Side-chain swaps in a nanobody designed against an RPA family protein

The target was an RPA family protein from Methanococcus voltae, possibly a single domain of it.

Target sequence: MALTRSVGIRLPISEIRNGTYIETSGQWESNYIESEKYGKITRVVLYGIISSKYTNLVKEFSAYTIDDLTEEVRVVGFKGMSKIMNEFEKDDIVLIIGKVKKDKENEIYISPEIIKNVSIDNMILNTIENF

Starting nanobody, numbered sequentially along the chain: QVQLVESGGGLVQAGGSLRLSCTASGYIYNIRLMAWYRQAPGKERELVAAITYGGRKIYADSVKGRFTISRDNTKNTVSLQMDSLKPEDTAVYYCNAVILPGGSPTFEQFWGQGTQVTVSS

Predicted complex (target, then binder):
């Protein structure tokens, strides 16, 4: 069976917050957010400001809060991704590509795959275009 | 109709200070971000500082520690305190805001007319 790679969807964080998280049991199915506007959301492309940063060196994880001018969402990375996340600072403006997840407190977070610096202009345009 | 009006530009000696102000007026539901950009002759416009509704401040590296952005949400005003001015700070400074106008379903980007800042050596 060939795996189909999910496409990253550019959307405002407010749409992630307004969707319904669906847990799947299939071996090759990812959990997703069901959105009336965007359909099934597995992987997202977000542009935002790092509004907070936490790093635990002992447990090898890092967490950001990302603010895209519509809402905030947590971004949590482990091990190698935590090391990459540590290269960025609070108030940096970043592009994040990652998968939607839910923690054991039923809070949505993003598991990042790519993090890059971008301009504030890119963030503003993304927010206006997706709203 | 939403408008941004800047004030406070002028001529100042190096090492001096200026304070820019910008007020958004019109039928406004909310303002998500206010910012200052600048453009020197022959150069591209660049971000100087931005402040979000929640008070998060972003500064260009070239002005960090010298410039302070602040916002008065009750007056829809953003200010830029510019200290320790250098000749390379000479530019037209533009106010920018990301605003949801009253009665509008979408955020829009608005710009002021610009105010000249000239720093002599």
């Amino acid at each position: 069976m060939a795996l189909t790679r999910s496409v990253g969807i550019r959307l405002p964080i407010s749409e992630i917050r307004n969707g319904t998280y669906i847990e799947t049991s299939g071996q090759w199915e990812s959990n997703y957010i069901e959105s009336e506007k965007y359909g099934k959301i597995t992987r997202v492309v977000l542009y935002g400001i790092i509004s907070s940063k936490y790093t635990n060196l002992v447990k090898e994880f890092s967490a950001y809060t990302i603010d895209d001018l519509t809402e905030e969402v947590r971004v949590v990375g482990f091990k190698g991704m935590s090391k990459i996340m540590n290269e960025f600072e609070k108030d940096d403006i970043v592009l994040i590509i990652g998968k939607v997840k839910k923690d054991k407190e039923n809070e949505i977070y993003i598991s990042p795959e790519i993090i890059k610096n971008v301009s504030i202009d890119n963030m503003i345009l993304n927010t206006i275009e997706n709203f | 109709q939403v408008q941004l009006v800047e004030s406070g530009g002028g001529l100042v000696q190096a090492g001096g200070s200026l304070r820019l102000s910008c007020t958004a007026s019109g039928y406004i539901y909310n303002i998500r971000l206010m910012a200052w950009y600048r453009q020197a002759p022959g150069k591209e416009r660049e971000l100087v500082a931005a402040i979000t509704y929640g008070g998060r401040k972003i500064y260009a590296d070239s002005v960090k520690g010298r410039f302070t952005i602040s916002r008065d949400n009750t007056k829809n005003t953003v200010s830029l305190q510019m200290d320790s001015l250098k000749p390379e700070d000479t530019a037209v400074y533009y106010c920018n805001a990301v605003i949801l106008p009253g009665g509008s379903p979408t955020f829009e980007q608005f710009w002021g007319q610009g105010t000249q800042v000239t720093v002599s050596s």

Nothing was measured: every structure and effect described here was predicted by computer.

The first variant carried T106→A in the binder's CDR3, where threonine only grazed target F131. In the prediction, the swap appeared neutral for binding, and the starting design remained the reference, the best design so far. Alanine grazed F131 too, suggesting that threonine's hydroxyl and methyl had contributed little.

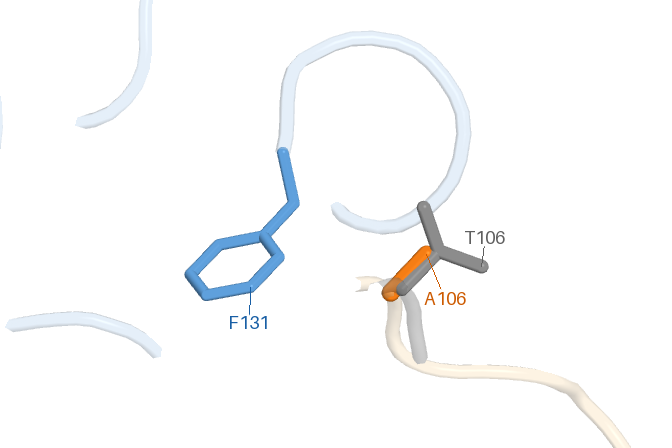
The binder's T106→A is shown beside target F131, with the old side chain gray, the new one orange and the target blue. The close-ups each come from a single predicted structure, whose polar contacts are dashed; the text counts only contacts that most of the models share.

G54→R replaced a CDR2 glycine that had no steady contact with the target. If this swap were made, binding would probably be greatly improved, and the variant became the reference. Arginine formed salt bridges with target D67 and E71 and lay against E72. Binder Y53 gained a hydrogen bond to D67, while binder R56 lost its bridge to E72. A long, positive side chain seemed well suited to this acidic cluster.

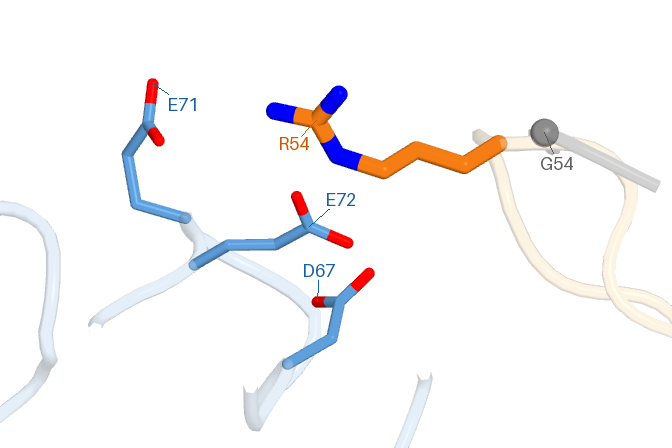
G54→R is shown with target D67, E71 and E72.

L33→W/R56→G/F107→S/Q109→R changed all three binder loops. In CDR1, L33 had rested on target L69 and I124, while R56 had bonded to target S51 and D91. F107 had lain on target F131, and Q109 had brushed I124 and I128. This form was predicted to grip the target far less tightly. No reliable pose emerged, so the loss could not be traced to any one swap.

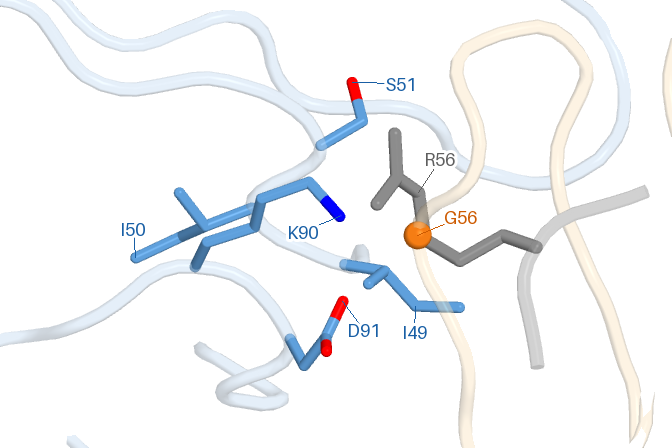
R56→G is shown with target I49, I50, S51, K90 and D91.

F107→R on its own removed the CDR3 ring that lay on target F131. According to the model, binding was about the same, and the reference stood. Arginine hydrogen-bonded to the backbone of target T127 and packed against T127 and I128, which may have made up for the lost ring contact.

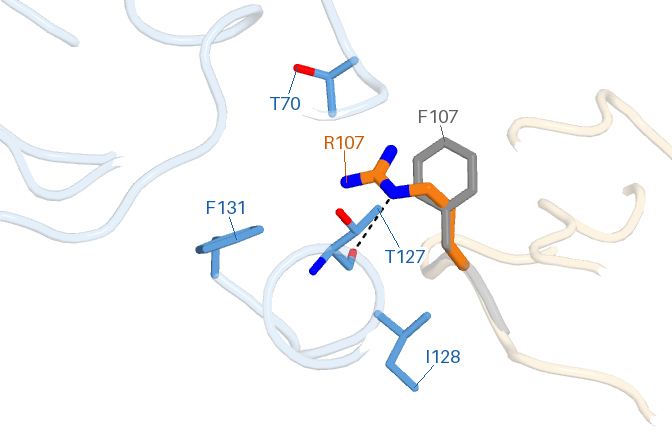
F107→R is shown with target T70, T127, I128 and F131.

Y53→F removed a hydroxyl from a CDR2 tyrosine that hydrogen-bonded to target D67 and touched L69. With this swap, predicted binding was essentially untouched. Phenylalanine settled on target L69 and T70, and binder R56 traded its salt bridge with D91 for bridges with D67 and E72. The tyrosine's hydrogen bond thus seemed replaceable.

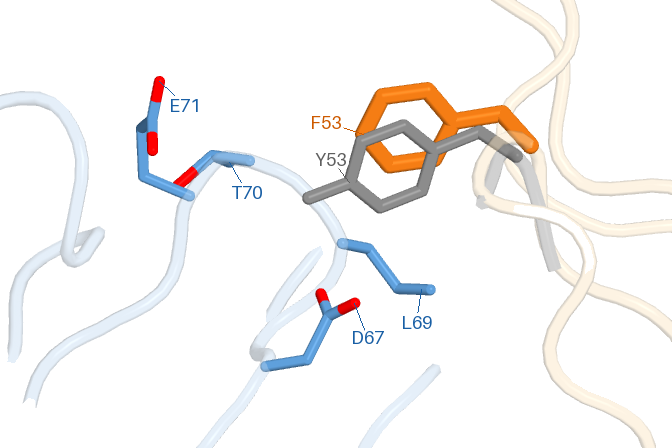
Y53→F is shown with target D67, L69, T70 and E71.

F107→L exchanged the binder's ring on target F131 for a smaller, aliphatic side chain. The leucine form was predicted to grip more tightly and became the reference. Leucine kept the F131 contact, and binder V98 now reached target I128. The smaller residue may have let CDR3 settle closer against the target's nonpolar helix.

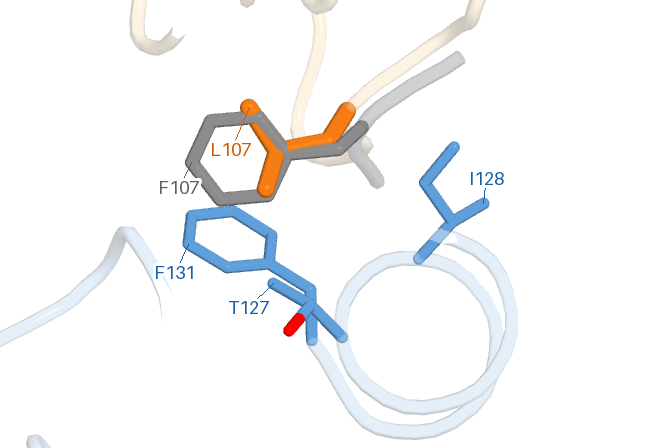
F107→L is shown with target T127, I128 and F131.

T52→D/Y53→P/R54→K/I58→D rewrote much of CDR2. Binder T52 and Y53 had touched target L69, R54 had paired with D67, E71 and E72, and I58 had rested on I49 and D91. In the calculation, the set appeared to compromise binding severely, and no dependable pose was found. New aspartates facing an acidic surface and a proline constraining the loop were plausible causes, though neither was isolated.

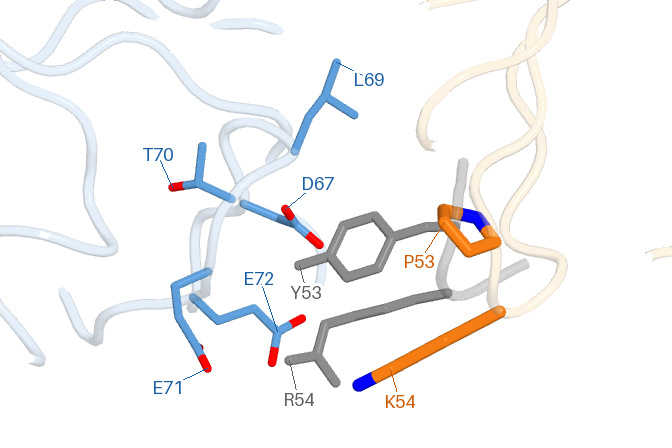
R54→K and Y53→P are laid onto the earlier design's pose, with target D67, L69, T70, E71 and E72.

R54→P alone replaced the arginine that bridged target D67, E71 and E72. If it were made, binding would probably be weakened. Proline only skimmed D67. Short and uncharged, it could not form the salt bridges, which likely explained the decline.

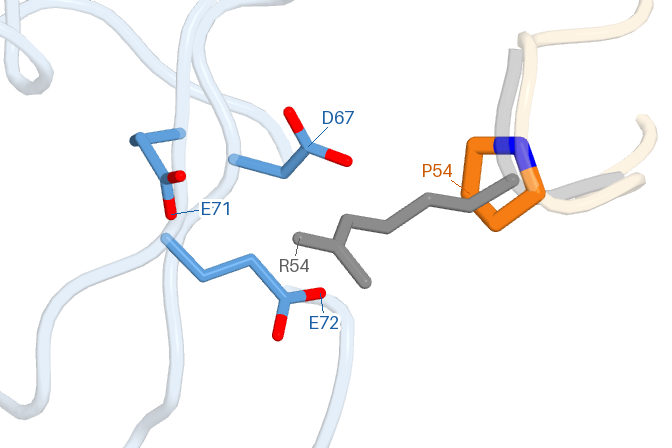
R54→P is shown with target D67, E71 and E72.

K57→F changed a CDR2 lysine that scarcely reached target D91. This form was expected to hold the target far less tightly. Phenylalanine found no steady partner, and contacts shifted elsewhere: binder L33, I58 and V98 lost target I124, I49 and I128, respectively, while CDR3 picked up E15, L69 and T70. The binder apparently sat differently, for reasons the lysine's faint contact did not explain.

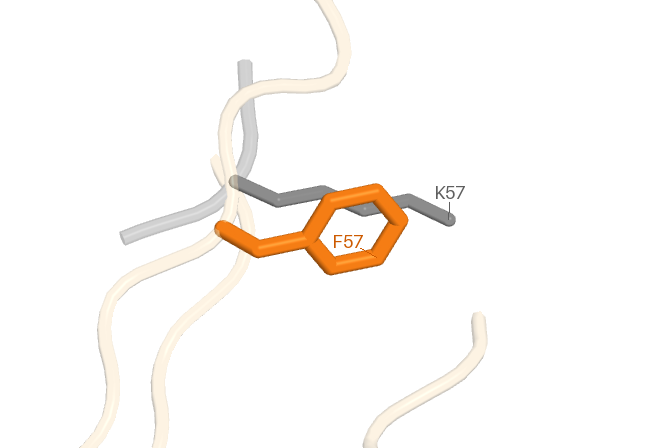
K57→F is shown with no target residue close enough to draw.

L107→K put a charge in place of the binder leucine on target F131. As modelled, it appeared to compromise binding. Lysine made no lasting contact, although neighboring binder E108 reached target I128. Since arginine had been tolerated here, the likely problem was the failure to pack against the target rather than charge itself.

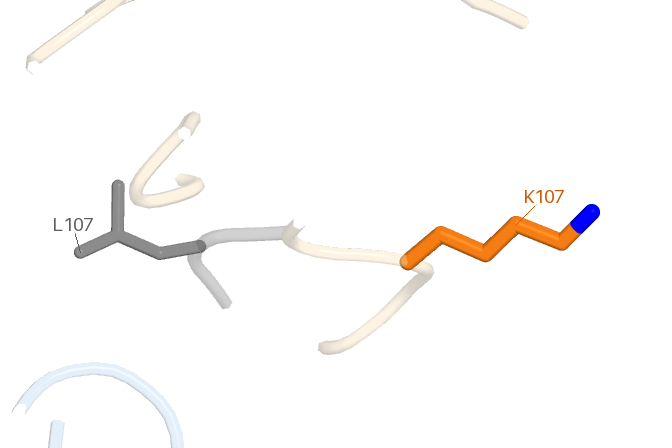
L107→K is shown with the old binder laid onto the new pose and no target residue close enough to draw.

L33→I/R56→Y/L107→F/Q109→P altered the binder residues on target L69 and I124 (L33), S51 and D91 (R56), and F131 (L107), along with the lightly engaged Q109. If these swaps were made, binding would probably suffer greatly. Yet isoleucine and phenylalanine kept their predecessors' partners, proline touched target I128, and tyrosine packed broadly and hydrogen-bonded to I50 and D91. Binder V98 lost I128, but the contacts offered little explanation for so large a drop.

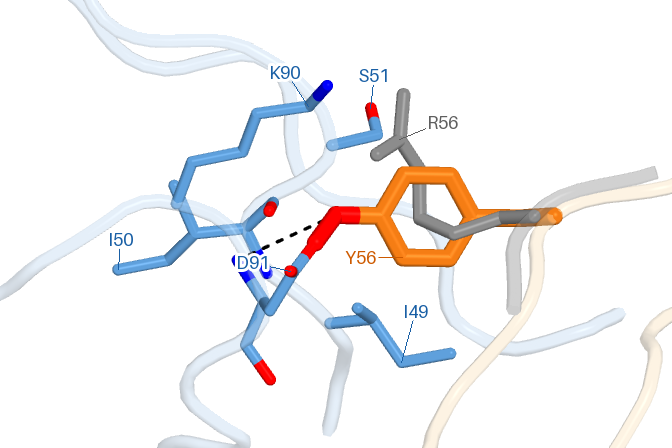
R56→Y is shown with target I49, I50, S51, K90 and D91.

Y53→F/R54→K/R56→Y/Q109→I replaced the CDR2 residues bonded to target D67, E71, E72, S51 and D91, plus the glutamine near I124 and I128. The predicted grip of this form was far weaker. Isoleucine packed against I124 and I128, but phenylalanine lost contact, lysine bridged only E72, and tyrosine touched only S51. A thinner polar network around CDR2 may have contributed.

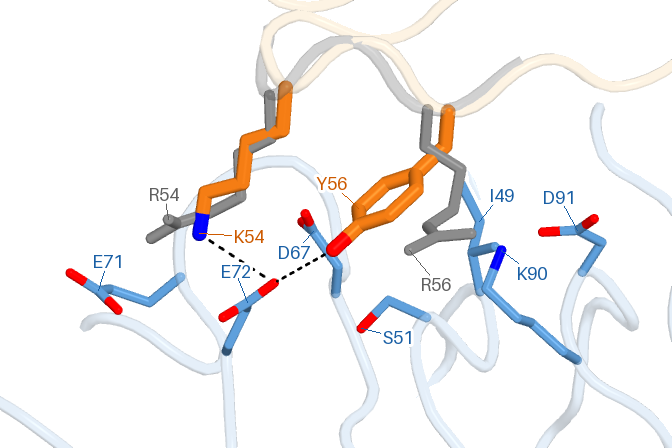
R56→Y and R54→K are shown with target I49, S51, D67, E71, E72, K90 and D91.

Q109→F alone enlarged the CDR3 residue that brushed target I124 and I128. In the model, this appeared to compromise binding badly. The ring packed on both isoleucines, but binder L33 lost I124, V98 lost I128, and L107 moved from F131 to T127. The new packing seemingly came at the expense of its neighbors.

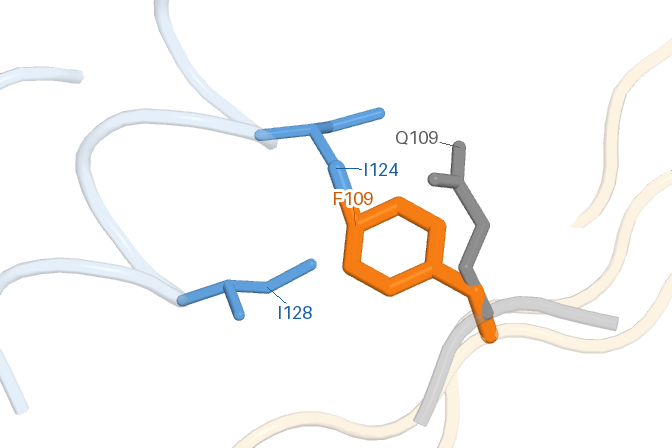
Q109→F is shown with target I124 and I128.

L33→Y/Y53→R/R54→F/R56→S changed the binder leucine on target L69 and I124 and the CDR2 residues bonded to the acidic cluster, S51 and D91. Were these swaps made, binding would probably be reduced. Tyrosine additionally reached target I120, but the new arginine found no partner, phenylalanine lay on D67 and E72, and serine made only glancing contacts. An arginine at 53 apparently could not stand in for one at 54, though the other swaps clouded that comparison.

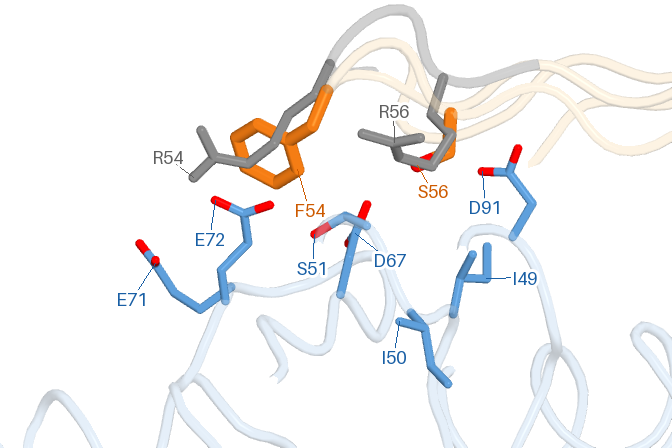
R54→F and R56→S are shown with target I49, I50, S51, D67, E71, E72 and D91.

L33→I alone exchanged the CDR1 leucine on target L69 and I124 for its isomer. The isoleucine form was predicted to grip far less tightly. It touched the same residues, so the contacts did not explain the result. Branching closer to the backbone may have fitted poorly, and this swap could have accounted for much of the loss in the earlier variant containing it.

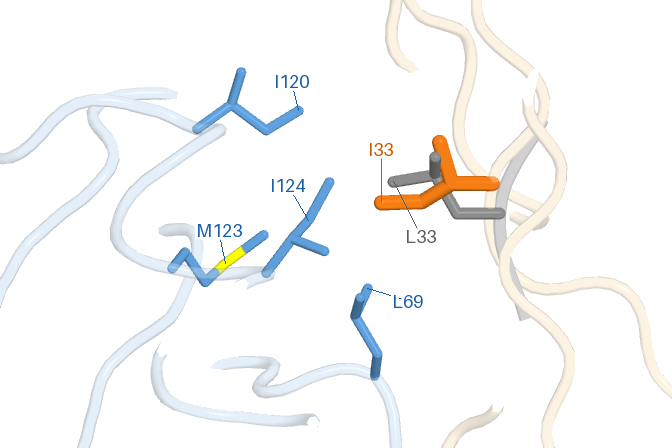
L33→I is shown with target L69, I120, M123 and I124.

M34→F/R56→A/I58→T/G102→R combined changes in all three loops. Binder M34 and G102 had no steady target contact. R56 had bonded to target S51 and D91 while lying near the like-charged K90, and I58 had rested on I49 and D91. Together the swaps appeared to boost predicted binding, and this variant became the reference.

Alanine packed against target I49, S51 and D67, while threonine hydrogen-bonded to the D91 backbone and touched I93. Binder T52 took over the hydrogen bond to D67 from Y53, and binder R32 reached F131. The new F34 and R102 stayed clear of the target. A closer CDR2 fit and relief of the repulsion from K90 were possible reasons, but no single swap could be credited.

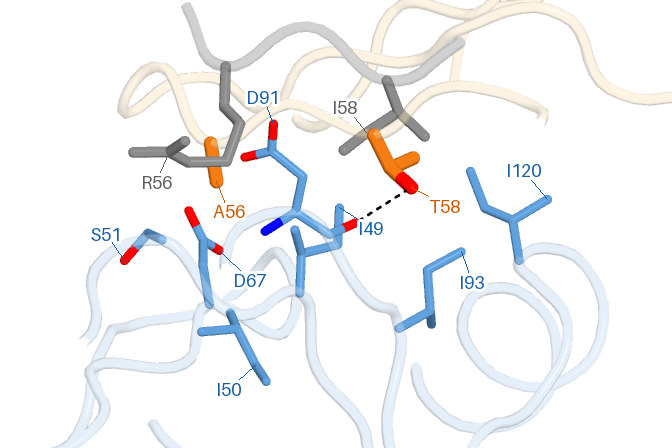
R56→A and I58→T are shown with target I49, I50, S51, D67, D91, I93 and I120.

L33→F placed a ring at the binder position that touched target L69 and I124. If it were made, binding would probably be compromised. Phenylalanine kept both partners and added I120, but binder V98 lost I124. Taken with the isoleucine result, this suggested that the site favored leucine's particular shape over nonpolar character alone.

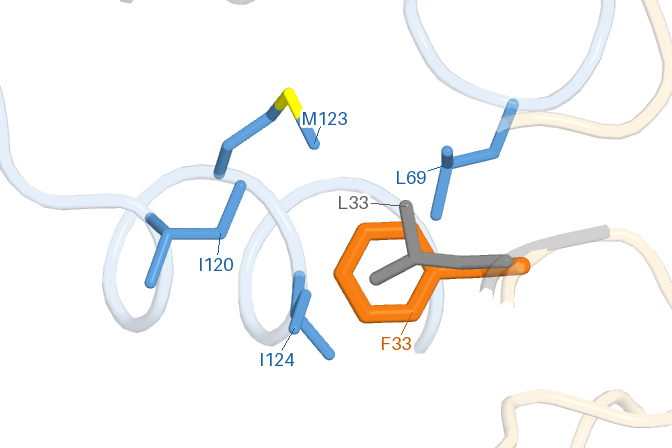
L33→F is shown with target L69, I120, M123 and I124.

R54→E reversed the charge of the binder residue that now bridged target E71 and lay against E72. The glutamate form was expected to grip less tightly. It still touched E72, but the salt bridge vanished and binder R32 lost F131. Repulsion from the acidic cluster was a likely contributor.

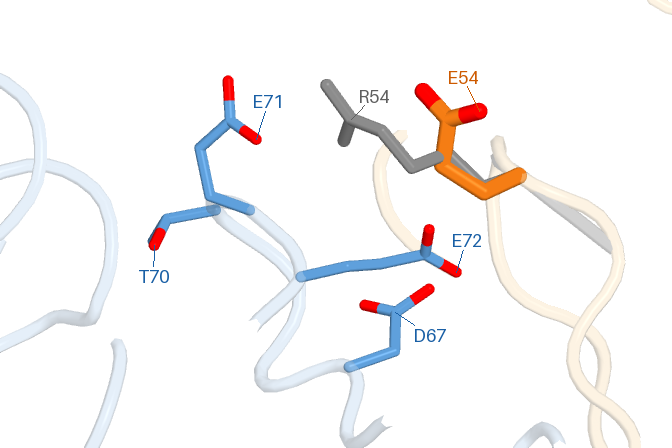
R54→E is shown with target D67, T70, E71 and E72.

The best design overall carried M34→F/G54→R/R56→A/I58→T/F107→L/G102→R. It was predicted to bind far better than the starting nanobody, with a confidently modelled interface.

Final sequence: QVQLVESGGGLVQAGGSLRLSCTASGYIYNIRLFAWYRQAPGKERELVAAITYRGAKTYADSVKGRFTISRDNTKNTVSLQMDSLKPEDTAVYYCNAVILPRGSPTLEQFWGQGTQVTVSS

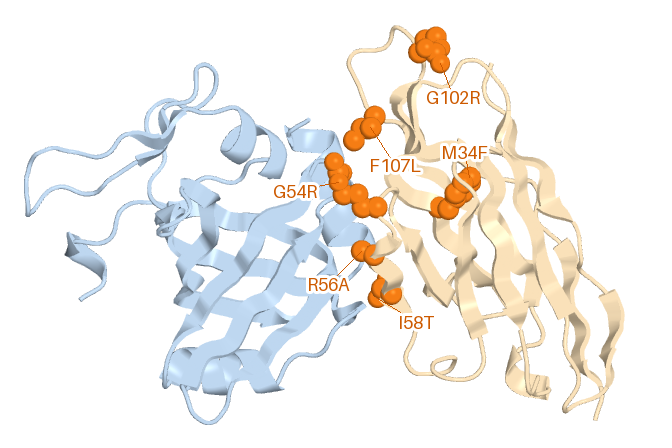
The final complex is shown with the target pale blue, the binder pale orange and the side chains that differ from the start as orange spheres.

The predictions favored a binder that met the target's acidic cluster of D67, E71 and E72 with arginine at position 54, supported by a hydrogen bond to D67 such as that from binder T52. Beside it, a small residue at 56 and threonine at 58 suited target I49, S51, D91 and I93, although these were favored only as part of a group.

The target's nonpolar surface of L69, I120, I124, I128 and F131 called for moderately sized side chains, particularly leucine at binder positions 33 and 107. Binder R32, L47, V98, L100 and Q109 completed that packing, and framework Y37 hydrogen-bonded to target D121, though of these only Q109 was varied. The predictions argued against proline or glutamate at 54, isoleucine or phenylalanine at 33, lysine at 107, and phenylalanine at 57 or 109. They gave no reward for extra contacts that displaced those of neighboring residues.